# An antibody Fv against ThiS

The target is ThiS, a thiamine biosynthesis protein from a Chloroflexota bacterium. Every structure and binding verdict here comes from computation, not experiment.

Target sequence: MLMKIKVNGKTQSFDQSVSISDLINHIKLSNTSIAIALNGKIIHQNEYHNTKLKNMDSVEIVRPVGGG

Starting Fv: VH: QVQLVQSGAEVKKPGASVKVSCKASGYTLGLQTYSWVRQAPGQGIEWMGWINRDLGWTNYAQKVQGRVTMTTDRSTSTAYMDLRSLRSDDTAVYYCARESLLSRTPSGRVQYENVWGQGTTVTVSS VL: DVVMTQSPLSLPVTLGQPASISCRSSQSLQNDDGDNDLNWFQQRPGQSPRRLIYKASNRSSGVPDRFSGSGSGTDFTLKISRVEAEDVGFYYCMQDWDDPFTFGGGTKVEIK

Co-folded model of the target and the binder:
Amino acid sequence: MLMKIKVNGKTQSFDQSVSISDLINHIKLSNTSIAIALNGKIIHQNEYHNTKLKNMDSVEIVRPVGGG
Amino acid sequence: QVQLVQSGAEVKKPGASVKVSCKASGYTLGLQTYSWVRQAPGQGIEWMGWINRDLGWTNYAQKVQGRVTMTTDRSTSTAYMDLRSLRSDDTAVYYCARESLLSRTPSGRVQYENVWGQGTTVTVSS
Amino acid sequence: DVVMTQSPLSLPVTLGQPASISCRSSQSLQNDDGDNDLNWFQQRPGQSPRRLIYKASNRSSGVPDRFSGSGSGTDFTLKISRVEAEDVGFYYCMQDWDDPFTFGGGTKVEIK
């Protein structure tokens, strides 16, 4: 069965589970501060590898715009 | 099964623009990032930039910054690269490539799908 | 920019024998997660590039297991355990550790 995850409000389908770290590595952000929320809860960087996504999870990925 | 089909060859004069399309021929899973590279005749490969379809984020190589715009159209599964103010040294074969994050296997390996278009020759000459 | 240096530039090989290509970067490609942001691409004559290896040692889907990648930091190697006729072409390393992403100059593999 396909696993469906909402990423920044858009539903994406995956073959199997992925972690938060997998998402971050794929989006190829370098030297950029980001914040990640999973189902409304902030996920800290040291938890990225151990946070596996489940069907119907909602992930928000945010980077500062003009942050200073 | 997934293929990327690029638009046909273009011949342009200096100062013109070119917009290359890159259409995926099938639906695919996961998060998708499109990268554009080019290869001048007899030369190696030069990265131009990427666009993340799902976040709308872009990153352009400094050499083409200000002259390039990369976009996607999710409804047609098509990525575009628009290069403006063409110069003779922009003559190259332009490739699109797509990387999709698919899954993590039970063995712990992250699986990606990486596919390339057939290339689009752009010739810029007086 | 990170400079990627490949050697050799030309690699004549005998069918069925191993081949090895070296790639060195001007800066460490190891990221904060401990992965090395180094890729290997194959470009057969008249074809578009195809990624063989990502994160220094992971084979892309559909890539034969005779291809393997190794190395870390600044020194990386692509190995072909037993060269086949279809392996003729150019091979490029590429770093995606820092902007702009850069390629090595290429290594031409041909059957002698």

HC and LC mark the antibody's heavy and light chains, each numbered sequentially. Residues without a prefix belong to the target.

In the starting model, CDR-H1 lies along a target strand, with HC Gly30 hydrogen-bonded to Ser13 backbone to backbone. HC Leu31 and HC Leu101 reach Leu23 and His26 on a helix, where HC Arg104 forms a salt bridge with Asp22. HC Trp57 covers Ile27, Leu29, Ile61 and Arg63, while the light chain touches His49 and Lys28. Each design is built on the baseline, the best so far, and compared with it.

## Around His26 and the Gln12 strand

Would HC Thr33Ile/LC Trp97Tyr compromise the hold on ThiS? Prediction: yes, severely.

HC Thr33 hydrogen-bonds to His26, which isoleucine's side chain cannot do, while LC Trp97 only grazes Ser30. The variant has no reliable pose, so the cause is uncertain.

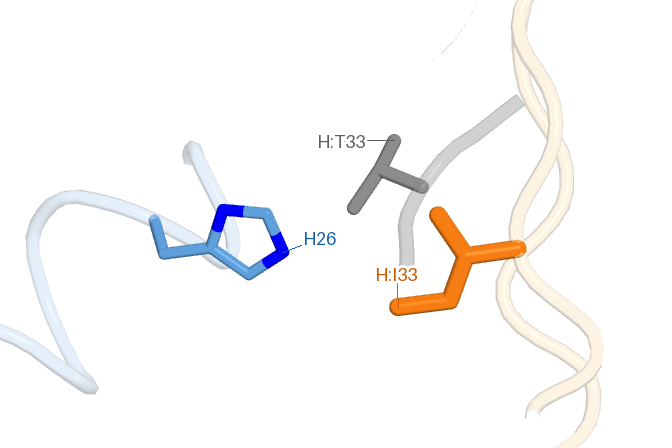
HC Thr33Ile overlaid on the baseline pose near His26, with the old side chain gray, the new one orange and target residues blue. These views use one predicted model apiece and draw its polar contacts as dashes; a bond that most other predictions lack is treated as absent in the text.

Would HC Leu31Ser/LC Asp99Gln bind more weakly or more strongly? Prediction: much more weakly.

HC Leu31 packs against Val7, Gln12, Leu23 and His26, and LC Asp99 has no stable partner. Serine offers less nonpolar surface, but with no dependable pose, neither mutation can be blamed alone.

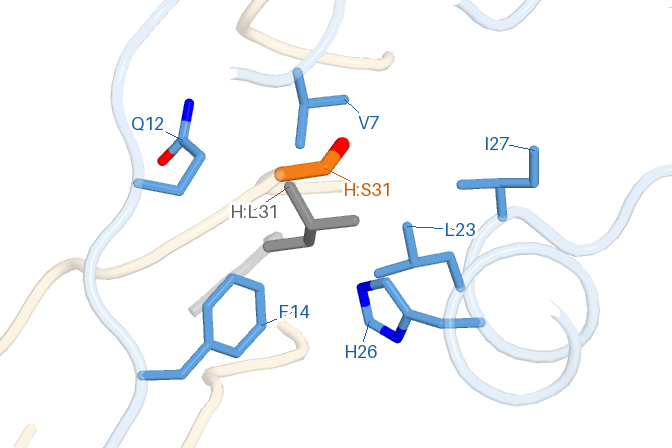
HC Leu31Ser overlaid on the baseline pose near Val7, Leu23 and His26.

Hypothetically, would HC Thr33Asp/HC Asp54Asn/HC Leu101Phe/LC Asp35His make binding worse or better? Prediction: far worse.

HC Thr33 and HC Asp54 hydrogen-bond to His26 and Gln12, respectively, while LC Asp35 has no lasting contact. HC Leu101 nestles among Phe14, Val18, Asp22, Leu23 and His26, where a rigid ring may fit poorly. No credible pose confirms this.

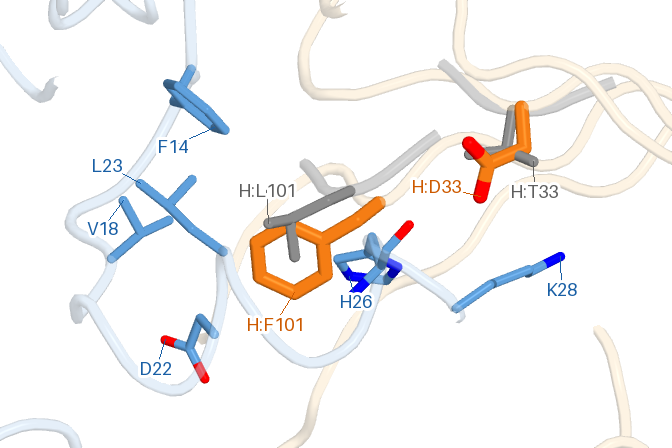
HC Leu101Phe and HC Thr33Asp with Phe14, Asp22, Leu23 and His26.

Is binding preserved with HC Leu55His/HC Ser100Asn/HC Leu101Ile/HC Pro106Lys? Prediction: no, it is greatly reduced.

HC Leu55 rests on Asn8 and Ile27, whereas HC Ser100 and HC Pro106 only brush the target. Isoleucine branches nearer the backbone than HC Leu101 does and might pack differently, but the variant's placement is too uncertain to tell.

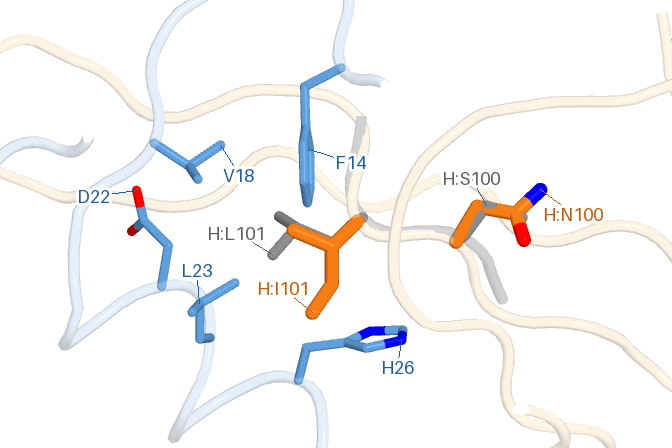
HC Leu101Ile and HC Ser100Asn overlaid on the baseline pose near Phe14, Leu23 and His26.

Does HC Leu29Tyr/HC Asp54Asn/HC Ser100Asn/HC Ser103Val help or hurt? Prediction: it hurts badly.

HC Leu29 contacts Leu2, Ser13 and Asp15, and HC Ser103 lies against Asp15 and Gln16. Larger side chains could crowd this stretch, though the model settles on no pose and the other two mutations may contribute.

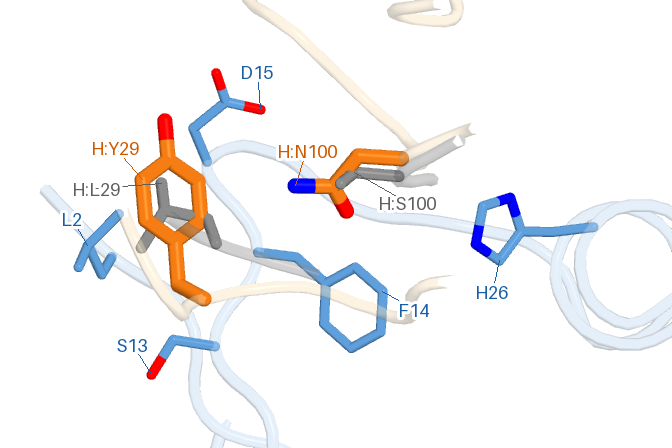
HC Leu29Tyr and HC Ser100Asn with Leu2, Ser13, Asp15 and His26.

Would HC Leu31Glu/HC Arg53Tyr loosen the grip? Prediction: yes, sharply.

The pair replaces HC Arg53, a hydrogen-bond partner of Gln12, and puts a charge where leucine meets Val7 and Leu23. Burying a carboxylate is generally costly, a plausible explanation in the absence of a trustworthy pose.

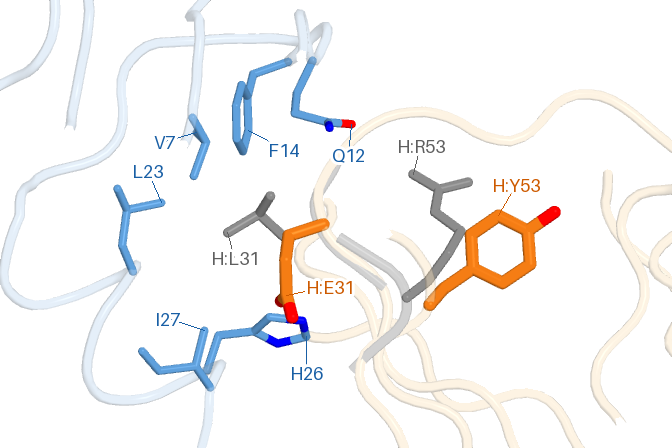
HC Leu31Glu and HC Arg53Tyr overlaid on the baseline pose near Val7, Gln12 and Leu23.

Would HC Arg53Thr/LC Asp35Gly bind more weakly or more strongly? Prediction: more weakly.

Threonine probably cannot reach Gln12 as arginine does, and glycine may loosen CDR-L1 even though LC Asp35 has no regular partner. With the pose unresolved, either could matter.

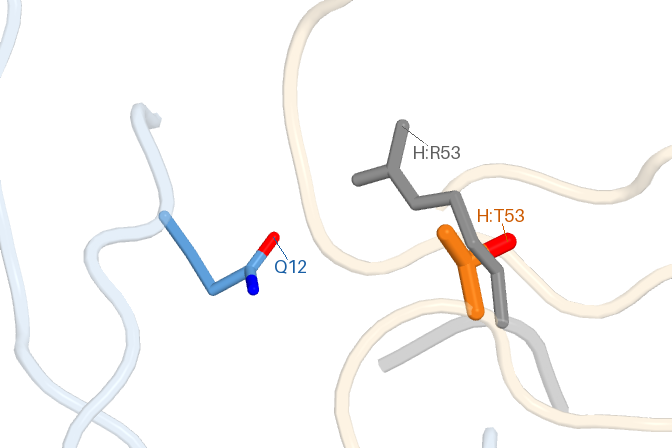
HC Arg53Thr with Gln12.

## The light-chain edge and the Asp22 helix

Would HC Leu101Asp/LC Asp33Tyr make a worse binder or a better one? Prediction: worse.

LC Asp33, which touches His49, becomes a bulky ring. Aspartate at HC 101 would bring a negative charge beside Asp22 and nonpolar Phe14 and Leu23. That looks unfavorable, although no firm pose emerges.

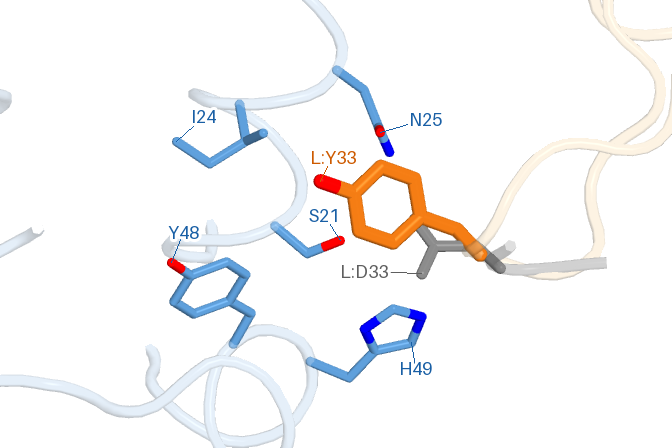
LC Asp33Tyr overlaid on the baseline pose near Ser21, Asn25 and His49.

Does binding survive LC Asp33Trp/LC Phe101Glu intact? Prediction: no, it is reduced.

LC Trp33 packs on Ser21 and Asn25 instead of His49, and LC Glu101 replaces packing against Lys28 with a salt bridge. HC Thr33 loses its bond to His26. An exposed salt bridge may not repay the lost aromatic contact.

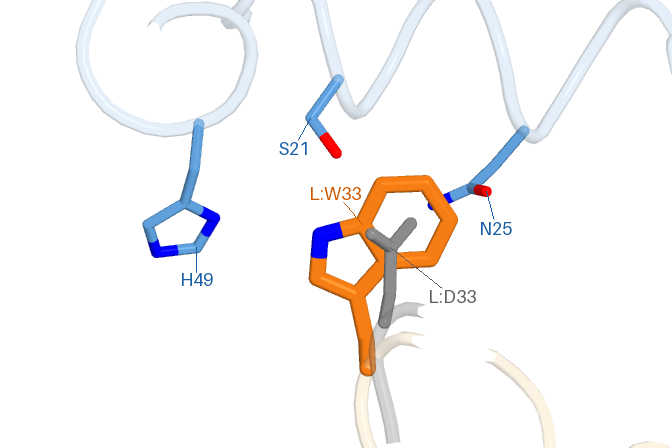
LC Asp33Trp with Ser21, Asn25 and His49.

Does HC Ser103Gly/LC Asp32Ser/LC Asp33Asn/LC Asp99Gln help or hurt? Prediction: it helps, and becomes the baseline.

LC Ser32 now hydrogen-bonds to Asn25, LC Asn33 to Ser21 and LC Gln99 to the Lys28 backbone, bonds none of the aspartates made. Neutral donors may suit this polar patch near acidic Asp22. HC Gly103 keeps only glancing contacts and HC Leu102 loses its backbone bond to Asp15, while HC Arg74 gains a bond to the Thr11 backbone.

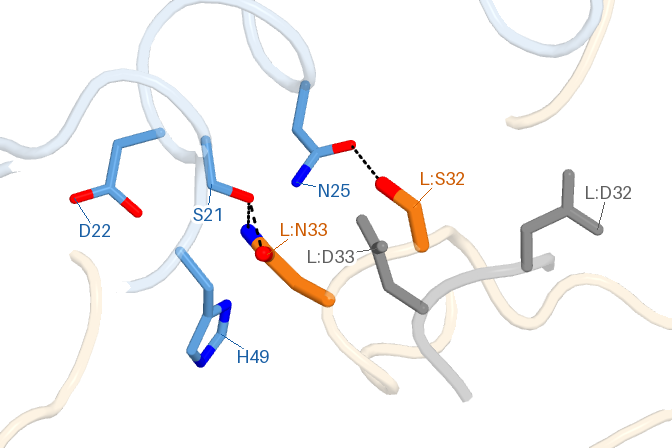
LC Asp33Asn and LC Asp32Ser with Ser21, Asp22, Asn25 and His49.

Would HC Arg53Gln/HC Arg104Thr compromise the hold? Prediction: yes, heavily.

Besides replacing a partner of Gln12, this removes the HC Arg104 salt bridge to Asp22. Threonine might keep the backbone bond to Ser17 but has no charge to offer. The lost bridge is a reasonable suspect, though the variant cannot be placed reliably.

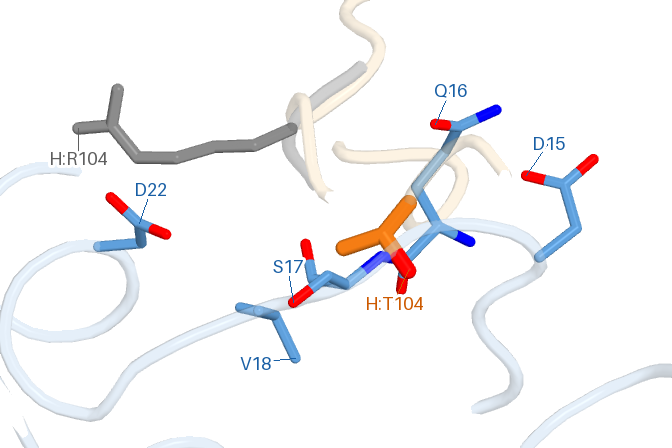
HC Arg104Thr overlaid on the baseline pose near Ser17 and Asp22.

## The groove by Phe14 and the neighboring loops

Would HC Leu31Tyr/LC Lys55Asp bind more weakly or more strongly? Prediction: far more weakly.

Reversing the charge of LC Lys55 should ease repulsion from Lys28. However, tyrosine may be too large for the groove where HC Leu31 meets Val7, Phe14 and Leu23. No convincing pose tests either idea.

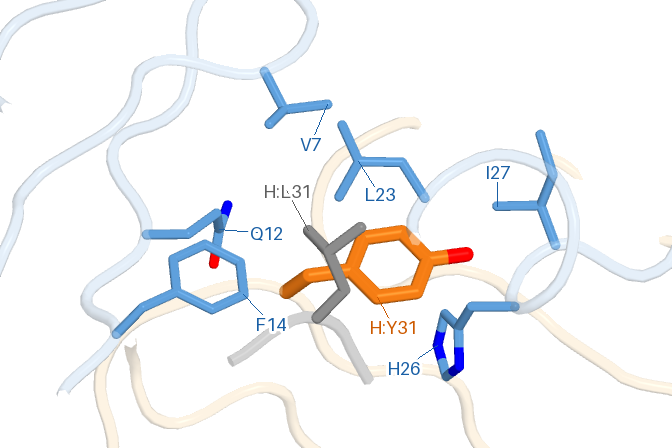
HC Leu31Tyr overlaid on the baseline pose near Val7, Phe14 and Leu23.

Would HC Leu31Ser/HC Val110Leu leave binding worse or better? Prediction: better, so both are carried forward.

HC Ser31 gives up leucine's packing but keeps the backbone bond to His26. HC Leu110 reaches Asp22, which valine did not steadily touch, and LC Asp96 gains a backbone bond with Lys28. HC Thr33 loses its bond to His26, and HC Arg53 and HC Arg74 lose theirs to Gln12. The same serine was part of an earlier setback, so its effect seems to depend on its surroundings.

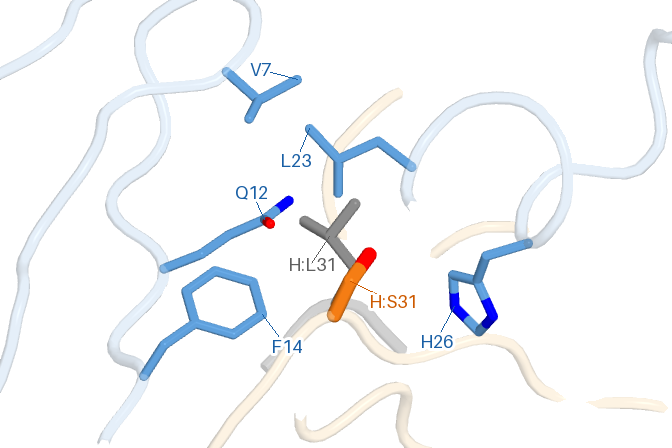
HC Leu31Ser with Val7, Gln12, Phe14, Leu23 and His26.

Is binding preserved with HC Arg53Tyr/LC Trp97Tyr? Prediction: preserved and improved, giving a new baseline.

HC Arg53 by now only skims Thr11, and its replacement has no steady contact. LC Tyr97 brushes Asn31 just as tryptophan did, and HC Arg74 loses its Thr11 bond. These contacts do not explain the gain.

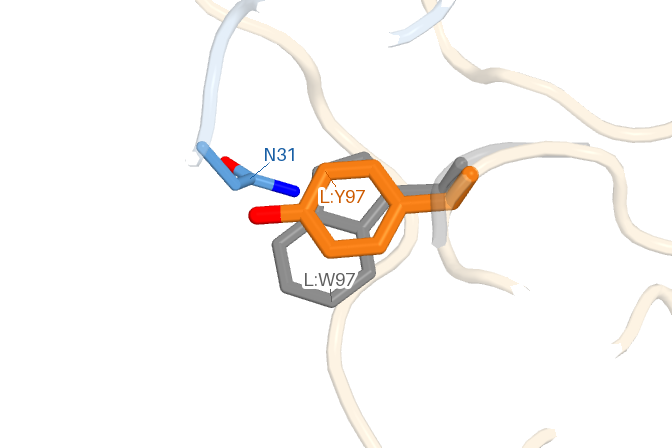
LC Trp97Tyr with Asn31.

Does HC Gln32His/HC Thr105Asn help or hurt? Prediction: it helps, and both join the baseline.

HC His32 still grazes His26, and HC Asn105 retains the backbone bond to Gln16. HC Leu29 and HC Leu110 settle against Asp15 and Asp22, HC Gln111 trades a Gln16 hydrogen bond for packing, and HC Tyr112 stops packing on His26. The benefit may be indirect, through loop shape.

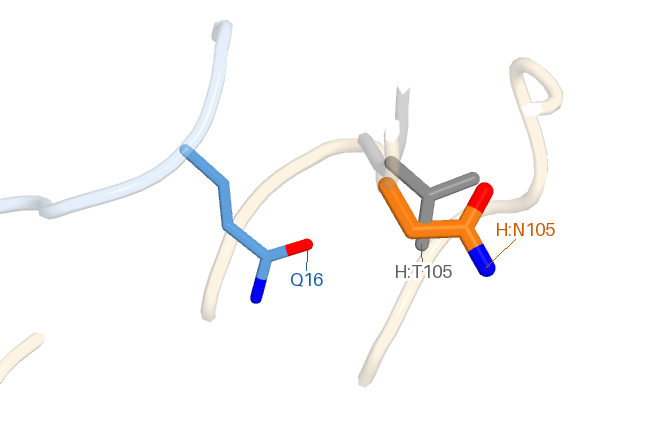
HC Thr105Asn with Gln16.

Would HC Ser31Glu/LC Asn33Asp weaken the hold? Prediction: yes, greatly.

HC Glu31 keeps the bonds serine now makes to Gln12 and His26, but presses a charge against Leu23 and Ile27. LC Asn33 hydrogen-bonds to Ser21, Asp22, Asn25 and His49, whereas aspartate merely grazes Asn25, perhaps repelled by Asp22. LC Ser32 also loses its Asn25 bond. Either mutation could account for the drop.

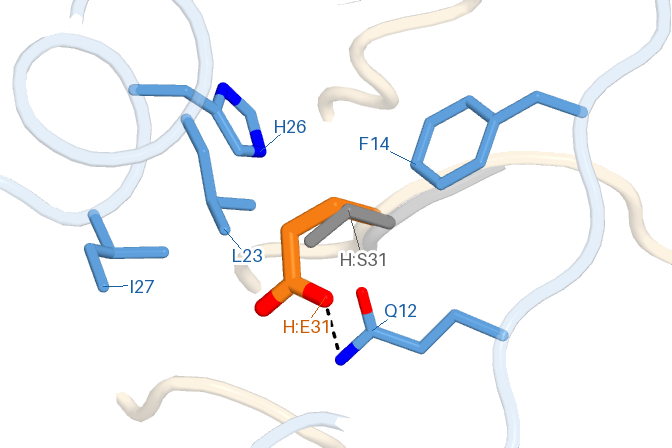
HC Ser31Glu with Gln12, Leu23, His26 and Ile27.

Would HC Ser31Ala/HC Gly103Ser bind more weakly or more strongly? Prediction: more weakly.

HC Ala31 packs on Phe14 and His26 without either of serine's hydrogen bonds, and HC Ser103 just skims Gln16. The pose shifts: HC Asn52 gains bonds to Gln12 and His26, but HC Leu29 and HC Gly30 lose their hold on Ser13. The serine hydroxyl at HC 31 may help keep the loop aligned with the strand.

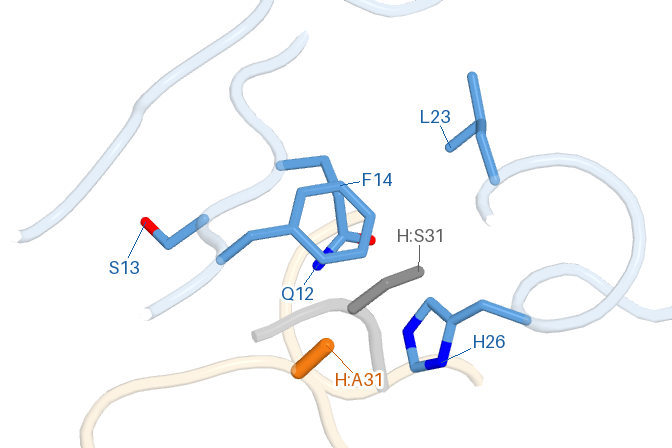
HC Ser31Ala with Gln12, Ser13, Phe14 and His26.

## What ThiS wants from a binder

The best design overall is the baseline reached with HC Gln32His/HC Thr105Asn. It has a confidently modelled interface and is predicted to bind far better than the start. It carries HC Leu31Ser/Gln32His/Arg53Tyr/Ser103Gly/Thr105Asn/Val110Leu and LC Asp32Ser/Asp33Asn/Trp97Tyr/Asp99Gln.

Final Fv: VH: QVQLVQSGAEVKKPGASVKVSCKASGYTLGSHTYSWVRQAPGQGIEWMGWINYDLGWTNYAQKVQGRVTMTTDRSTSTAYMDLRSLRSDDTAVYYCARESLLGRNPSGRLQYENVWGQGTTVTVSS VL: DVVMTQSPLSLPVTLGQPASISCRSSQSLQNSNGDNDLNWFQQRPGQSPRRLIYKASNRSSGVPDRFSGSGSGTDFTLKISRVEAEDVGFYYCMQDYDQPFTFGGGTKVEIK

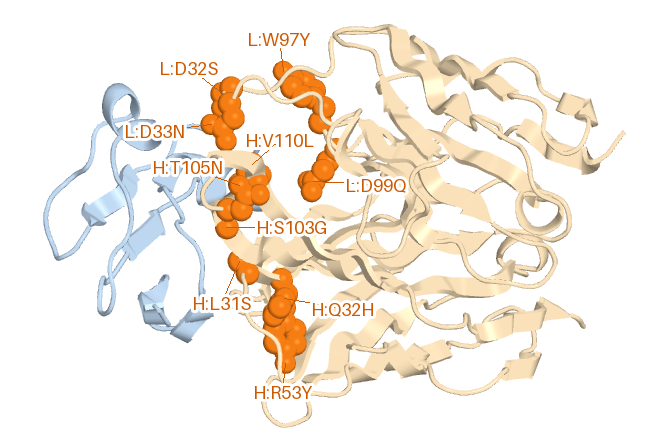
The final complex, with ThiS pale blue, the Fv pale orange and mutated side chains as orange spheres.

Because mutations came in groups, preferences at single positions are inferences. Along the strand, the predictions favor backbone pairing between HC Gly30 and Ser13, with serine at HC 31 bonding to Gln12 and His26 once its surroundings allow. On the helix, they favor leucines at HC 101 and HC 110, and arginine at HC 104 opposite Asp22.

Small, neutral polar side chains at LC 32 and LC 33 appear to suit Ser21, Asp22, Asn25 and His49. The best model also keeps HC Trp57 over Leu29 and Ile61, and meets Lys28 with both acidic LC Asp96 and aromatic LC Phe101.

The predictions disfavor designs with glutamate or tyrosine at HC 31, large aromatics at LC 33, new negative charge near Asp22, or any tested replacement of HC Leu101 or HC Arg104.